# Mutating a minibinder against a DUF3293 domain-containing protein

The target was a DUF3293 domain-containing protein from Roseobacteraceae.

Target sequence: MDPSDVSSEKVAAYEATHYQVGSGTDAFVMRVGKFSANLNALFERNEKDCAIFITAFNPLGETQGIEANEEAQSRLYEQLCAITEVVIEGVGADPTGAWPPEASYLALGVDQKMAEHLGRSFRQDVVLWAGADAVPRLLFLR

Starting binder sequence: SEEEEEAMEELGELWSDAHKFLEELGSKTRGEIAEFLVEAGEELEEIIEGLDEEERELQTLLFTQFVENVLKRAAR

Structure prediction before any mutation:
Amino acid sequence: MDPSDVSSEKVAAYEATHYQVGSGTDAFVMRVGKFSANLNALFERNEKDCAIFITAFNPLGETQGIEANEEAQSRLYEQLCAITEVVIEGVGADPTGAWPPEASYLALGVDQKMAEHLGRSFRQDVVLWAGADAVPRLLFLR
Amino acid sequence: SEEEEEAMEELGELWSDAHKFLEELGSKTRGEIAEFLVEAGEELEEIIEGLDEEERELQTLLFTQFVENVLKRAAR
Repeated sequence: MDPSDVSSEKVAAYEATHYQVGSGTDAFVMRVGKFSANLNALFERNEKDCAIFITAFNPLGETQGIEANEEAQSRLYEQLCAITEVVIEGVGADPTGAWPPEASYLALGVDQKMAEHLGRSFRQDVVLWAGADAVPRLLFLR
Repeated sequence: SEEEEEAMEELGELWSDAHKFLEELGSKTRGEIAEFLVEAGEELEEIIEGLDEEERELQTLLFTQFVENVLKRAAR
């Protein structure tokens, strides 16, 4: 195990996180290490075999103002939409409410190498990524 | 750095234009598509000179995927 700069308490927090995808009747939640039948169905419908779940909020894990977060999020969205037709709004949420929800995007067709680059570009400690098995896992970037 | 901040701002404009181009793709001729891709590529090459190596690699990969996305959709 390579802890990098991420503590075991931080890892446990990410593993407890609900990665909410979409809204309304088609919404679903992903968990680290858990097969997602809904993600798998998205893969099949769109003929994709991988996805990233990423936010541009609070780079380096540091809270920043809402305007800065929204500007970064817009930049992330435009880059994702340029490279894939399947980009869905999401939210990373703490089920206990210990920290505020983070607006995020699920983007299909982003392979692991690209996902790692995107995470580093937006200075995130971790991004969530899933391959063809539709089992999301953490990619530690720091 | 000020150079990196300027490059990131220019990147934002480039990807905003690219996203808008994709939204309007059905109205573009093959000549317009080729012109946009060449001009966007030349602009990107200039912008990434102000970025570190990892960001340049990302932007090159993003642009390659964007070109493939455009060409695939245009062939439909």

All structures and outcomes described here were computed, and none was measured in an experiment.

## W15I

Trp15, on the binder's first helix, rested against target Gln79 and Ala82. Replacing it with isoleucine was computed to be highly unfavorable, and the starting design remained the incumbent. The candidate had no reliable bound arrangement, perhaps because a short, branched side chain could not cover the same surface as the indole ring.

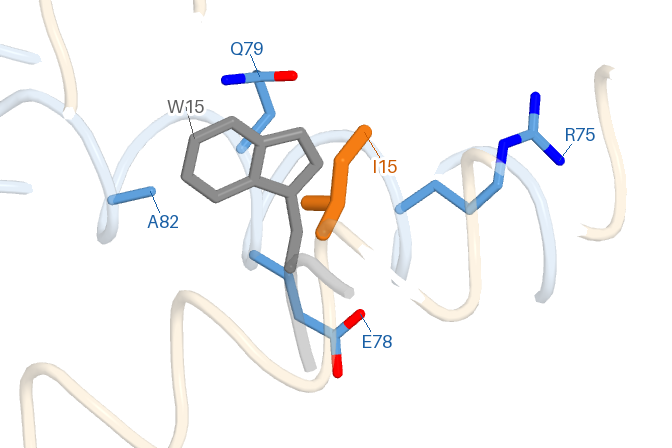
W15I is shown near target Arg75, Glu78, Gln79 and Ala82, with the old side chain gray, the new one orange and target residues blue. In every panel, a dashed line is a polar contact in that particular model; the text counts only contacts that most of the models share.

## E54D/R73M

On the binder's third helix, Glu54 lay against target Arg120 in a salt bridge, while Arg73 had no lasting target contact. This candidate scored above the incumbent and replaced it. Asp54 kept the bridge and added a hydrogen bond to target His117; Met73 also made no persistent contact. The shorter acid may have fitted better, although the mutations were not separated.

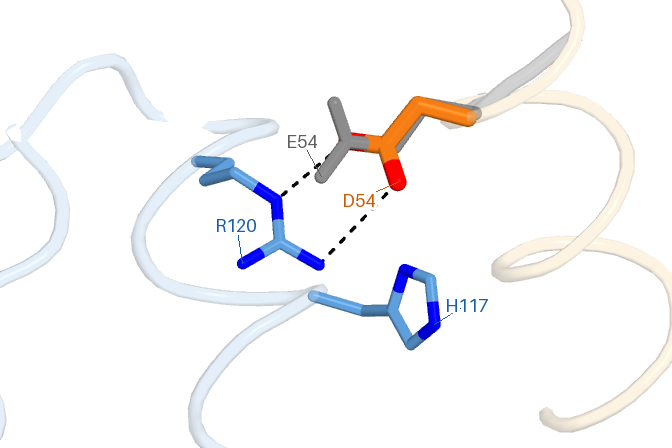
E54D is shown with target His117 and Arg120.

## L58M/F66H

Binder Leu58 touched target His117 and Leu118, and binder Phe66 covered target Ala82. Together, the mutations were predicted to diminish binding. Met58 met target Lys113, Met114 and His117 but missed Leu118, while His66 stayed against Ala82 and hydrogen-bonded to its backbone. Hydrogen bonds came and went elsewhere. Poorer nonpolar packing at either position could have been responsible.

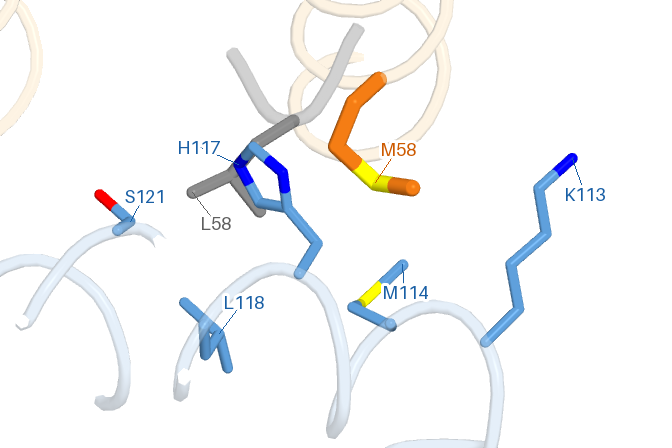
L58M is shown with target Lys113, Met114, His117, Leu118 and Ser121.

## L58W/L62A

Binder Leu58 sat against target His117 and Leu118, and binder Leu62, a turn away, against target Gln79, Ile83 and Met114. The candidate scored about level with the incumbent, which stayed. Ala62 only grazed Ile83, but Trp58 spread across target Ile83, Met114, His117, Leu118 and Ser121 and hydrogen-bonded to Gln79. The large ring probably filled space that Leu62 had vacated.

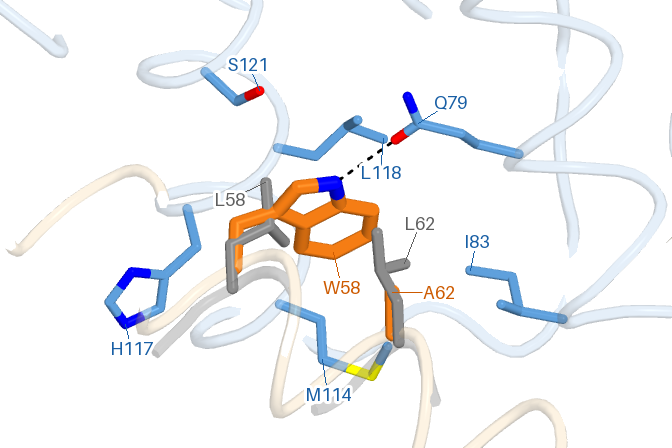
L58W/L62A is shown with target Gln79, Ile83, Met114, His117, Leu118 and Ser121.

## S16A

Ser16, on the binder's first helix, touched target Glu78. Alanine here was predicted to boost binding and was carried forward. It kept that contact, while binder Met8 reached target Arg75 and binder His19 stopped packing against Glu78. Alanine's stronger preference for helices may have steadied this segment.

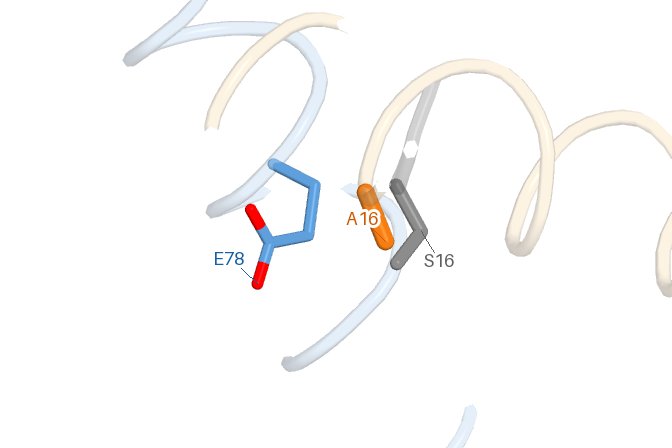
S16A is shown with target Glu78.

## W15R

In the incumbent, binder Trp15 spanned target Glu78, Gln79 and Ala82. The arginine candidate scored far below it and yielded no dependable complex. Although arginine could in principle pair with Glu78, a flexible, charged chain was apparently a poor substitute for a broad ring.

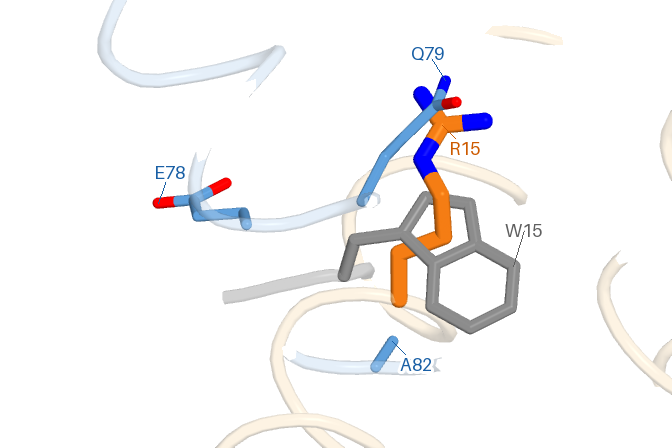
W15R is shown with target Glu78, Gln79 and Ala82.

## F66G

Binder Phe66 lay over target Ala82. Removing its side chain was computed to be strongly unfavorable. Gly66 scarcely reached target Ala82 and Ile83, and binder Trp15 and Ala16 lost touch with target Glu78. Glycine likely left a cavity and may also have loosened the helix.

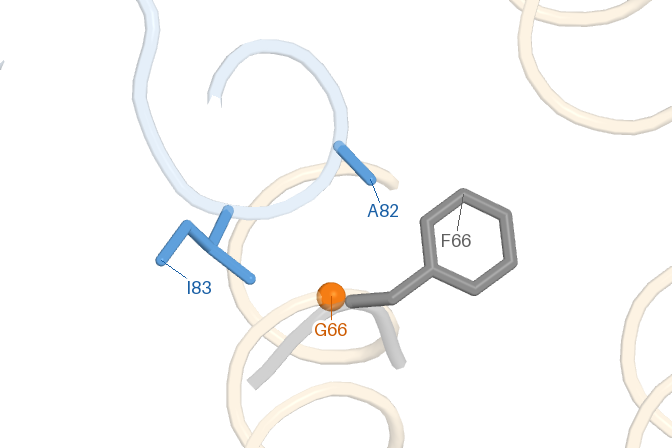
F66G is shown with target Ala82 and Ile83.

## L22Q/K72R

Binder Leu22 also bordered target Ala82, while binder Lys72 sat near the similarly charged target Lys48. The pair was predicted to diminish binding sharply. Gln22 only brushed target Cys81 and Ala82, Arg72 found no stable partner, and binder Asn69 lost its hydrogen bond to the Ala82 backbone. A polar amide on this nonpolar patch was a plausible cause, though neither mutation was tested alone.

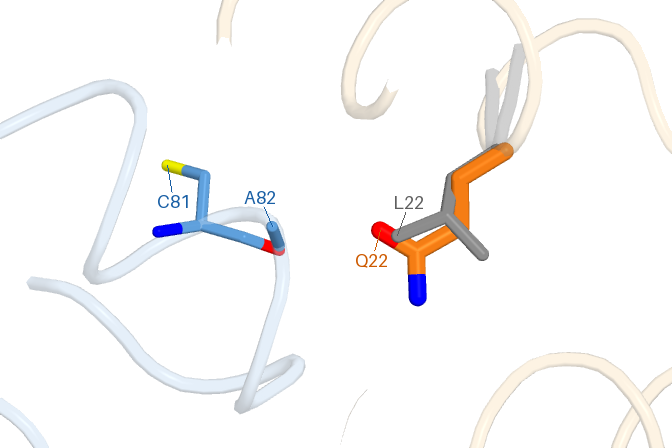
L22Q is shown with target Cys81 and Ala82.

## Q65Y

Gln65, on the binder's third helix, leaned against target Ile83. With tyrosine there, the candidate scored well below the incumbent. Tyr65 kept Ile83, reached target Met114 and hydrogen-bonded to target Asp111, but binder Asp54 lost both its partners and binder Met8 left target Arg75. The ring may have shifted the binder, though the contacts did not clearly explain so large a drop.

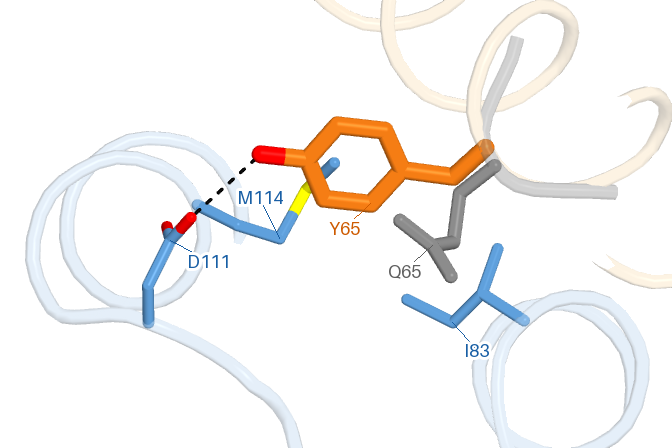
Q65Y is shown with target Ile83, Asp111 and Met114.

## L58A

This mutation shortened binder Leu58, which contacted target His117 and Leu118. It was computed to be very unfavorable. Ala58 retained only His117, and binder Asp54 lost its hydrogen bond and salt bridge. The position seemed to need enough bulk to reach Leu118, as leucine and tryptophan had done.

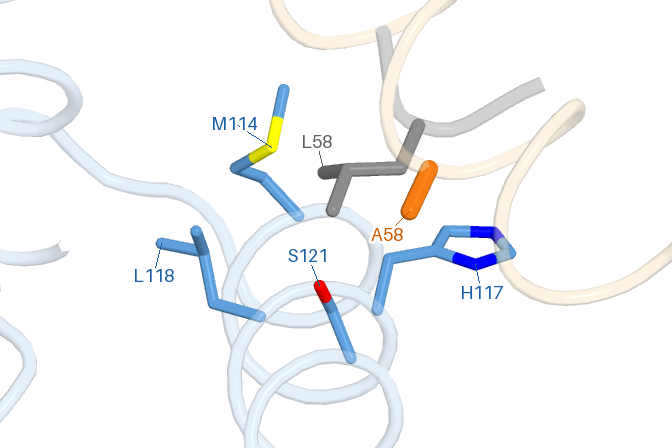
L58A is shown with target Met114, His117, Leu118 and Ser121.

## E57K

Binder Glu57 formed a salt bridge with target Lys113 and touched target His117. Reversing its charge left predicted binding essentially unchanged, and the incumbent was retained. Lys57 still touched His117, but the bridge disappeared, as did binder Asp54's links to target His117 and Arg120. These polar contacts apparently contributed little net benefit here, perhaps because water competed for them.

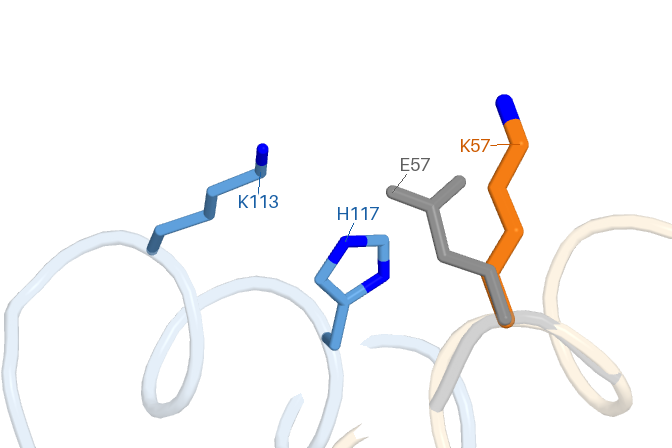
E57K is shown with target Lys113 and His117.

## W15Y/D54L

Binder Trp15 covered target Glu78, Gln79 and Ala82, while binder Asp54 engaged target His117 and Arg120. The double mutant scored far below the incumbent, with no credible docking arrangement. The smaller ring, the loss of the acid, or both could have been the cause.

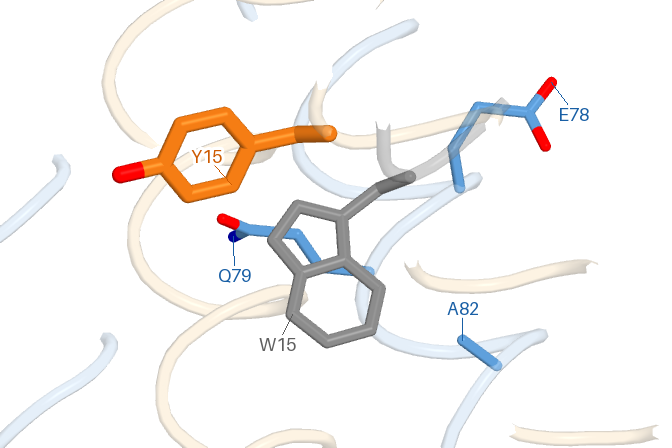
W15Y, laid onto the earlier design's pose, is shown with target Glu78, Gln79 and Ala82.

## E57R/F66M

Binder Glu57 paired with target Lys113 and touched His117, and binder Phe66 rested on target Ala82. Changing both was predicted to diminish binding greatly. Arg57 kept only His117, Met66 still touched Ala82, and binder Asp54 lost its partners. Since E57K had shed the same polar contacts harmlessly, the missing aromatic ring was the likelier cause, although arginine could not be ruled out.

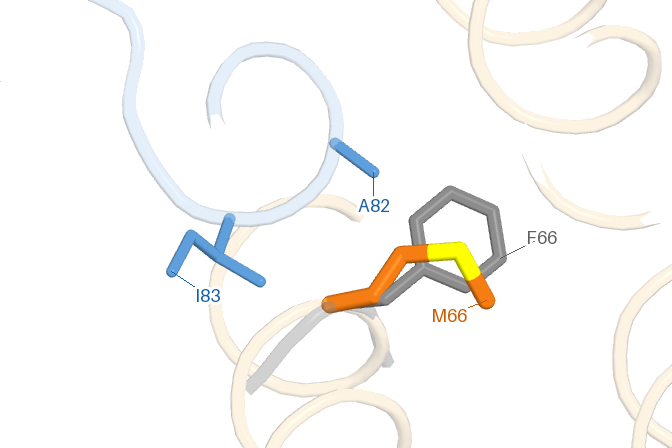
F66M is shown with target Ala82 and Ile83.

## N69L

Asn69, late in the binder's third helix, hydrogen-bonded to the backbone of target Ala82. Leucine was computed to be favorable, and this candidate became the incumbent. Leu69 gave up that bond and settled against target Ile83, Thr84 and Glu85, where a helix runs into a loop; binder Met8 left target Arg75. Broader nonpolar contact probably outweighed the lost hydrogen bond.

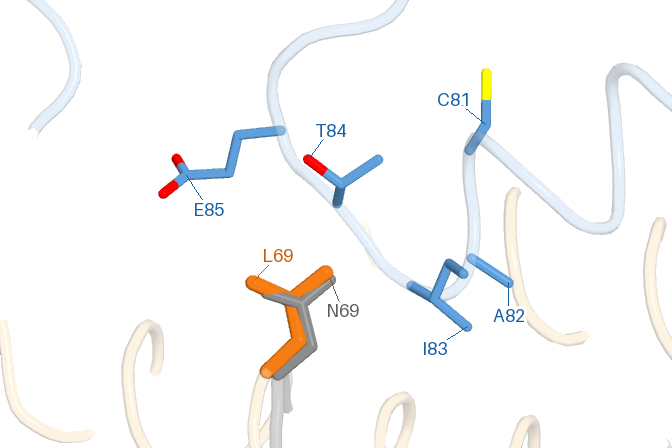
N69L is shown with target Cys81, Ala82, Ile83, Thr84 and Glu85.

## R76Y

The binder's last residue, Arg76, lay beyond the helix and formed a salt bridge with target Glu85. Tyrosine was predicted to diminish binding severely, and no trustworthy complex emerged. A neutral ring could not preserve the ion pair, which may have anchored this end of the binder.

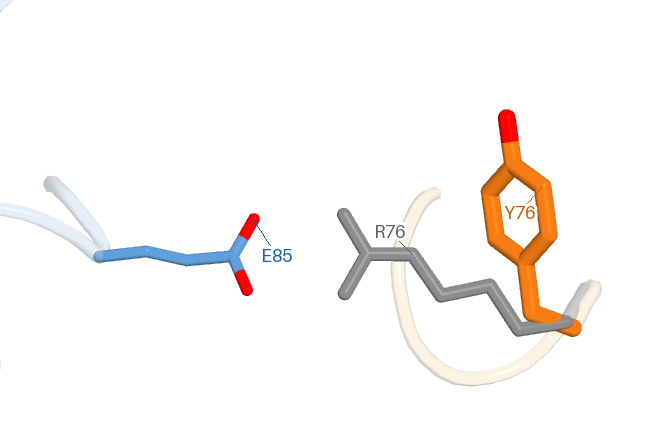
R76Y, laid onto the earlier design's pose, is shown with target Glu85.

## L62F/K72L

Binder Leu62 nestled among target Gln79, Ile83 and Met114, and binder Lys72 remained near target Lys48. This combination was computed to be highly unfavorable. The binder could not be placed with confidence. Phenylalanine may have crowded the space beside binder Leu58, but its effect could not be distinguished from that of K72L.

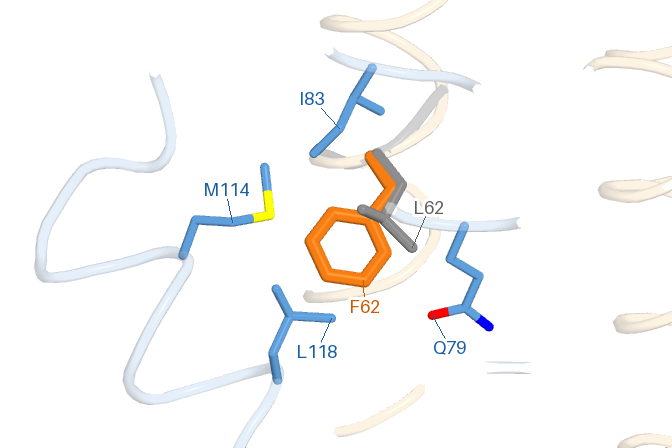
L62F, laid onto the earlier design's pose, is shown with target Gln79, Ile83, Met114 and Leu118.

## D54E

Binder Asp54 hydrogen-bonded to target His117 and paired with target Arg120. Restoring the original glutamate gave a candidate that scored far below the incumbent and lacked a convincing bound structure. This suggested that side-chain length mattered in this background. The contacts did not explain the size of the effect, since glutamate had bridged to Arg120 in the starting design.

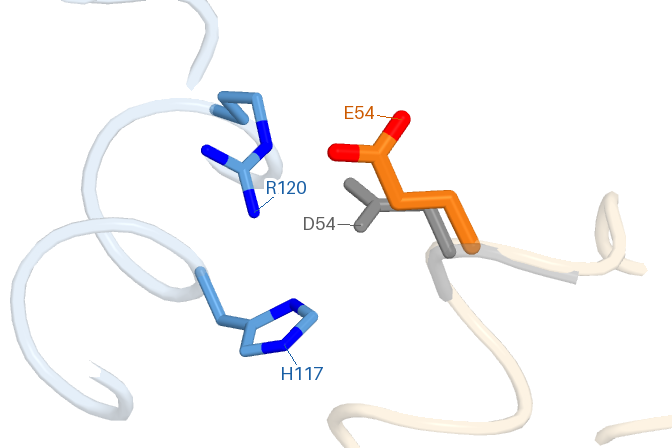
D54E, laid onto the earlier design's pose, is shown with target His117 and Arg120.

## F66L

Binder Phe66 still covered target Ala82. Substituting leucine was computed to be strongly unfavorable, even though Leu66 kept that contact and nothing changed elsewhere. The contacts alone offered no explanation. Every replacement here had appeared in a poorer candidate, suggesting that the phenyl ring's size and shape mattered beyond simple hydrophobicity.

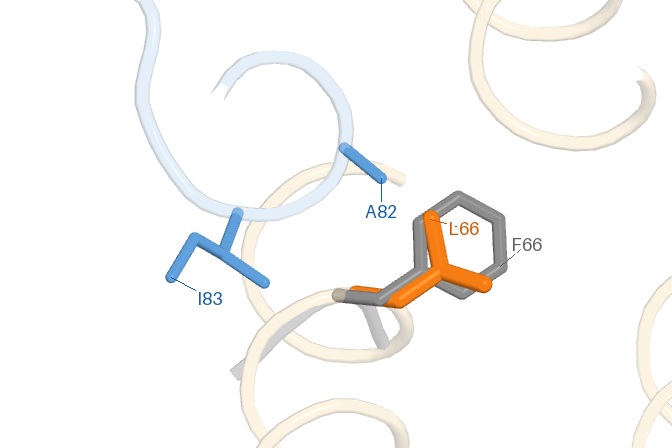
F66L is shown with target Ala82 and Ile83.

## The resulting design

The best design carried S16A/E54D/N69L/R73M. It scored far above the starting binder, and its interface was predicted with confidence.

Final binder sequence: SEEEEEAMEELGELWADAHKFLEELGSKTRGEIAEFLVEAGEELEEIIEGLDEDERELQTLLFTQFVELVLKMAAR

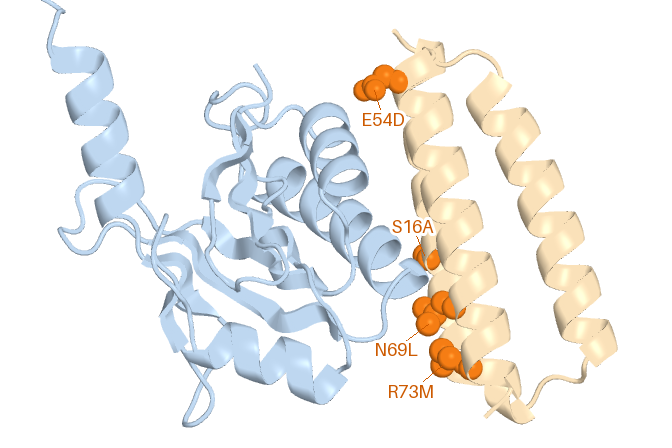
The whole final complex is shown with the target pale blue, the binder pale orange and the side chains that differ from the start as orange spheres.

## What this target wants from a binder

The predictions favored close nonpolar packing over two target helices, one bearing Ala82 and Ile83 and the other Met114, His117 and Leu118. On the binder, this meant tryptophan at 15, phenylalanine at 66, and leucine at 58, 69 and probably 22. Leucine also suited 62, although alanine there was tolerated alongside tryptophan at 58. Alanine was preferred to serine at 16, and glutamine to tyrosine at 65.

Among the binder's charged residues, the predictions favored Asp54 facing target His117 and Arg120, and Arg76 facing target Glu85, whereas position 57 tolerated a reversal to lysine. They argued against replacing the rings at 15 and 66, shrinking 58, or lengthening the acid at 54. Extra hydrogen bonds did not by themselves improve predicted binding, and giving one up for broader packing at 69 was favorable.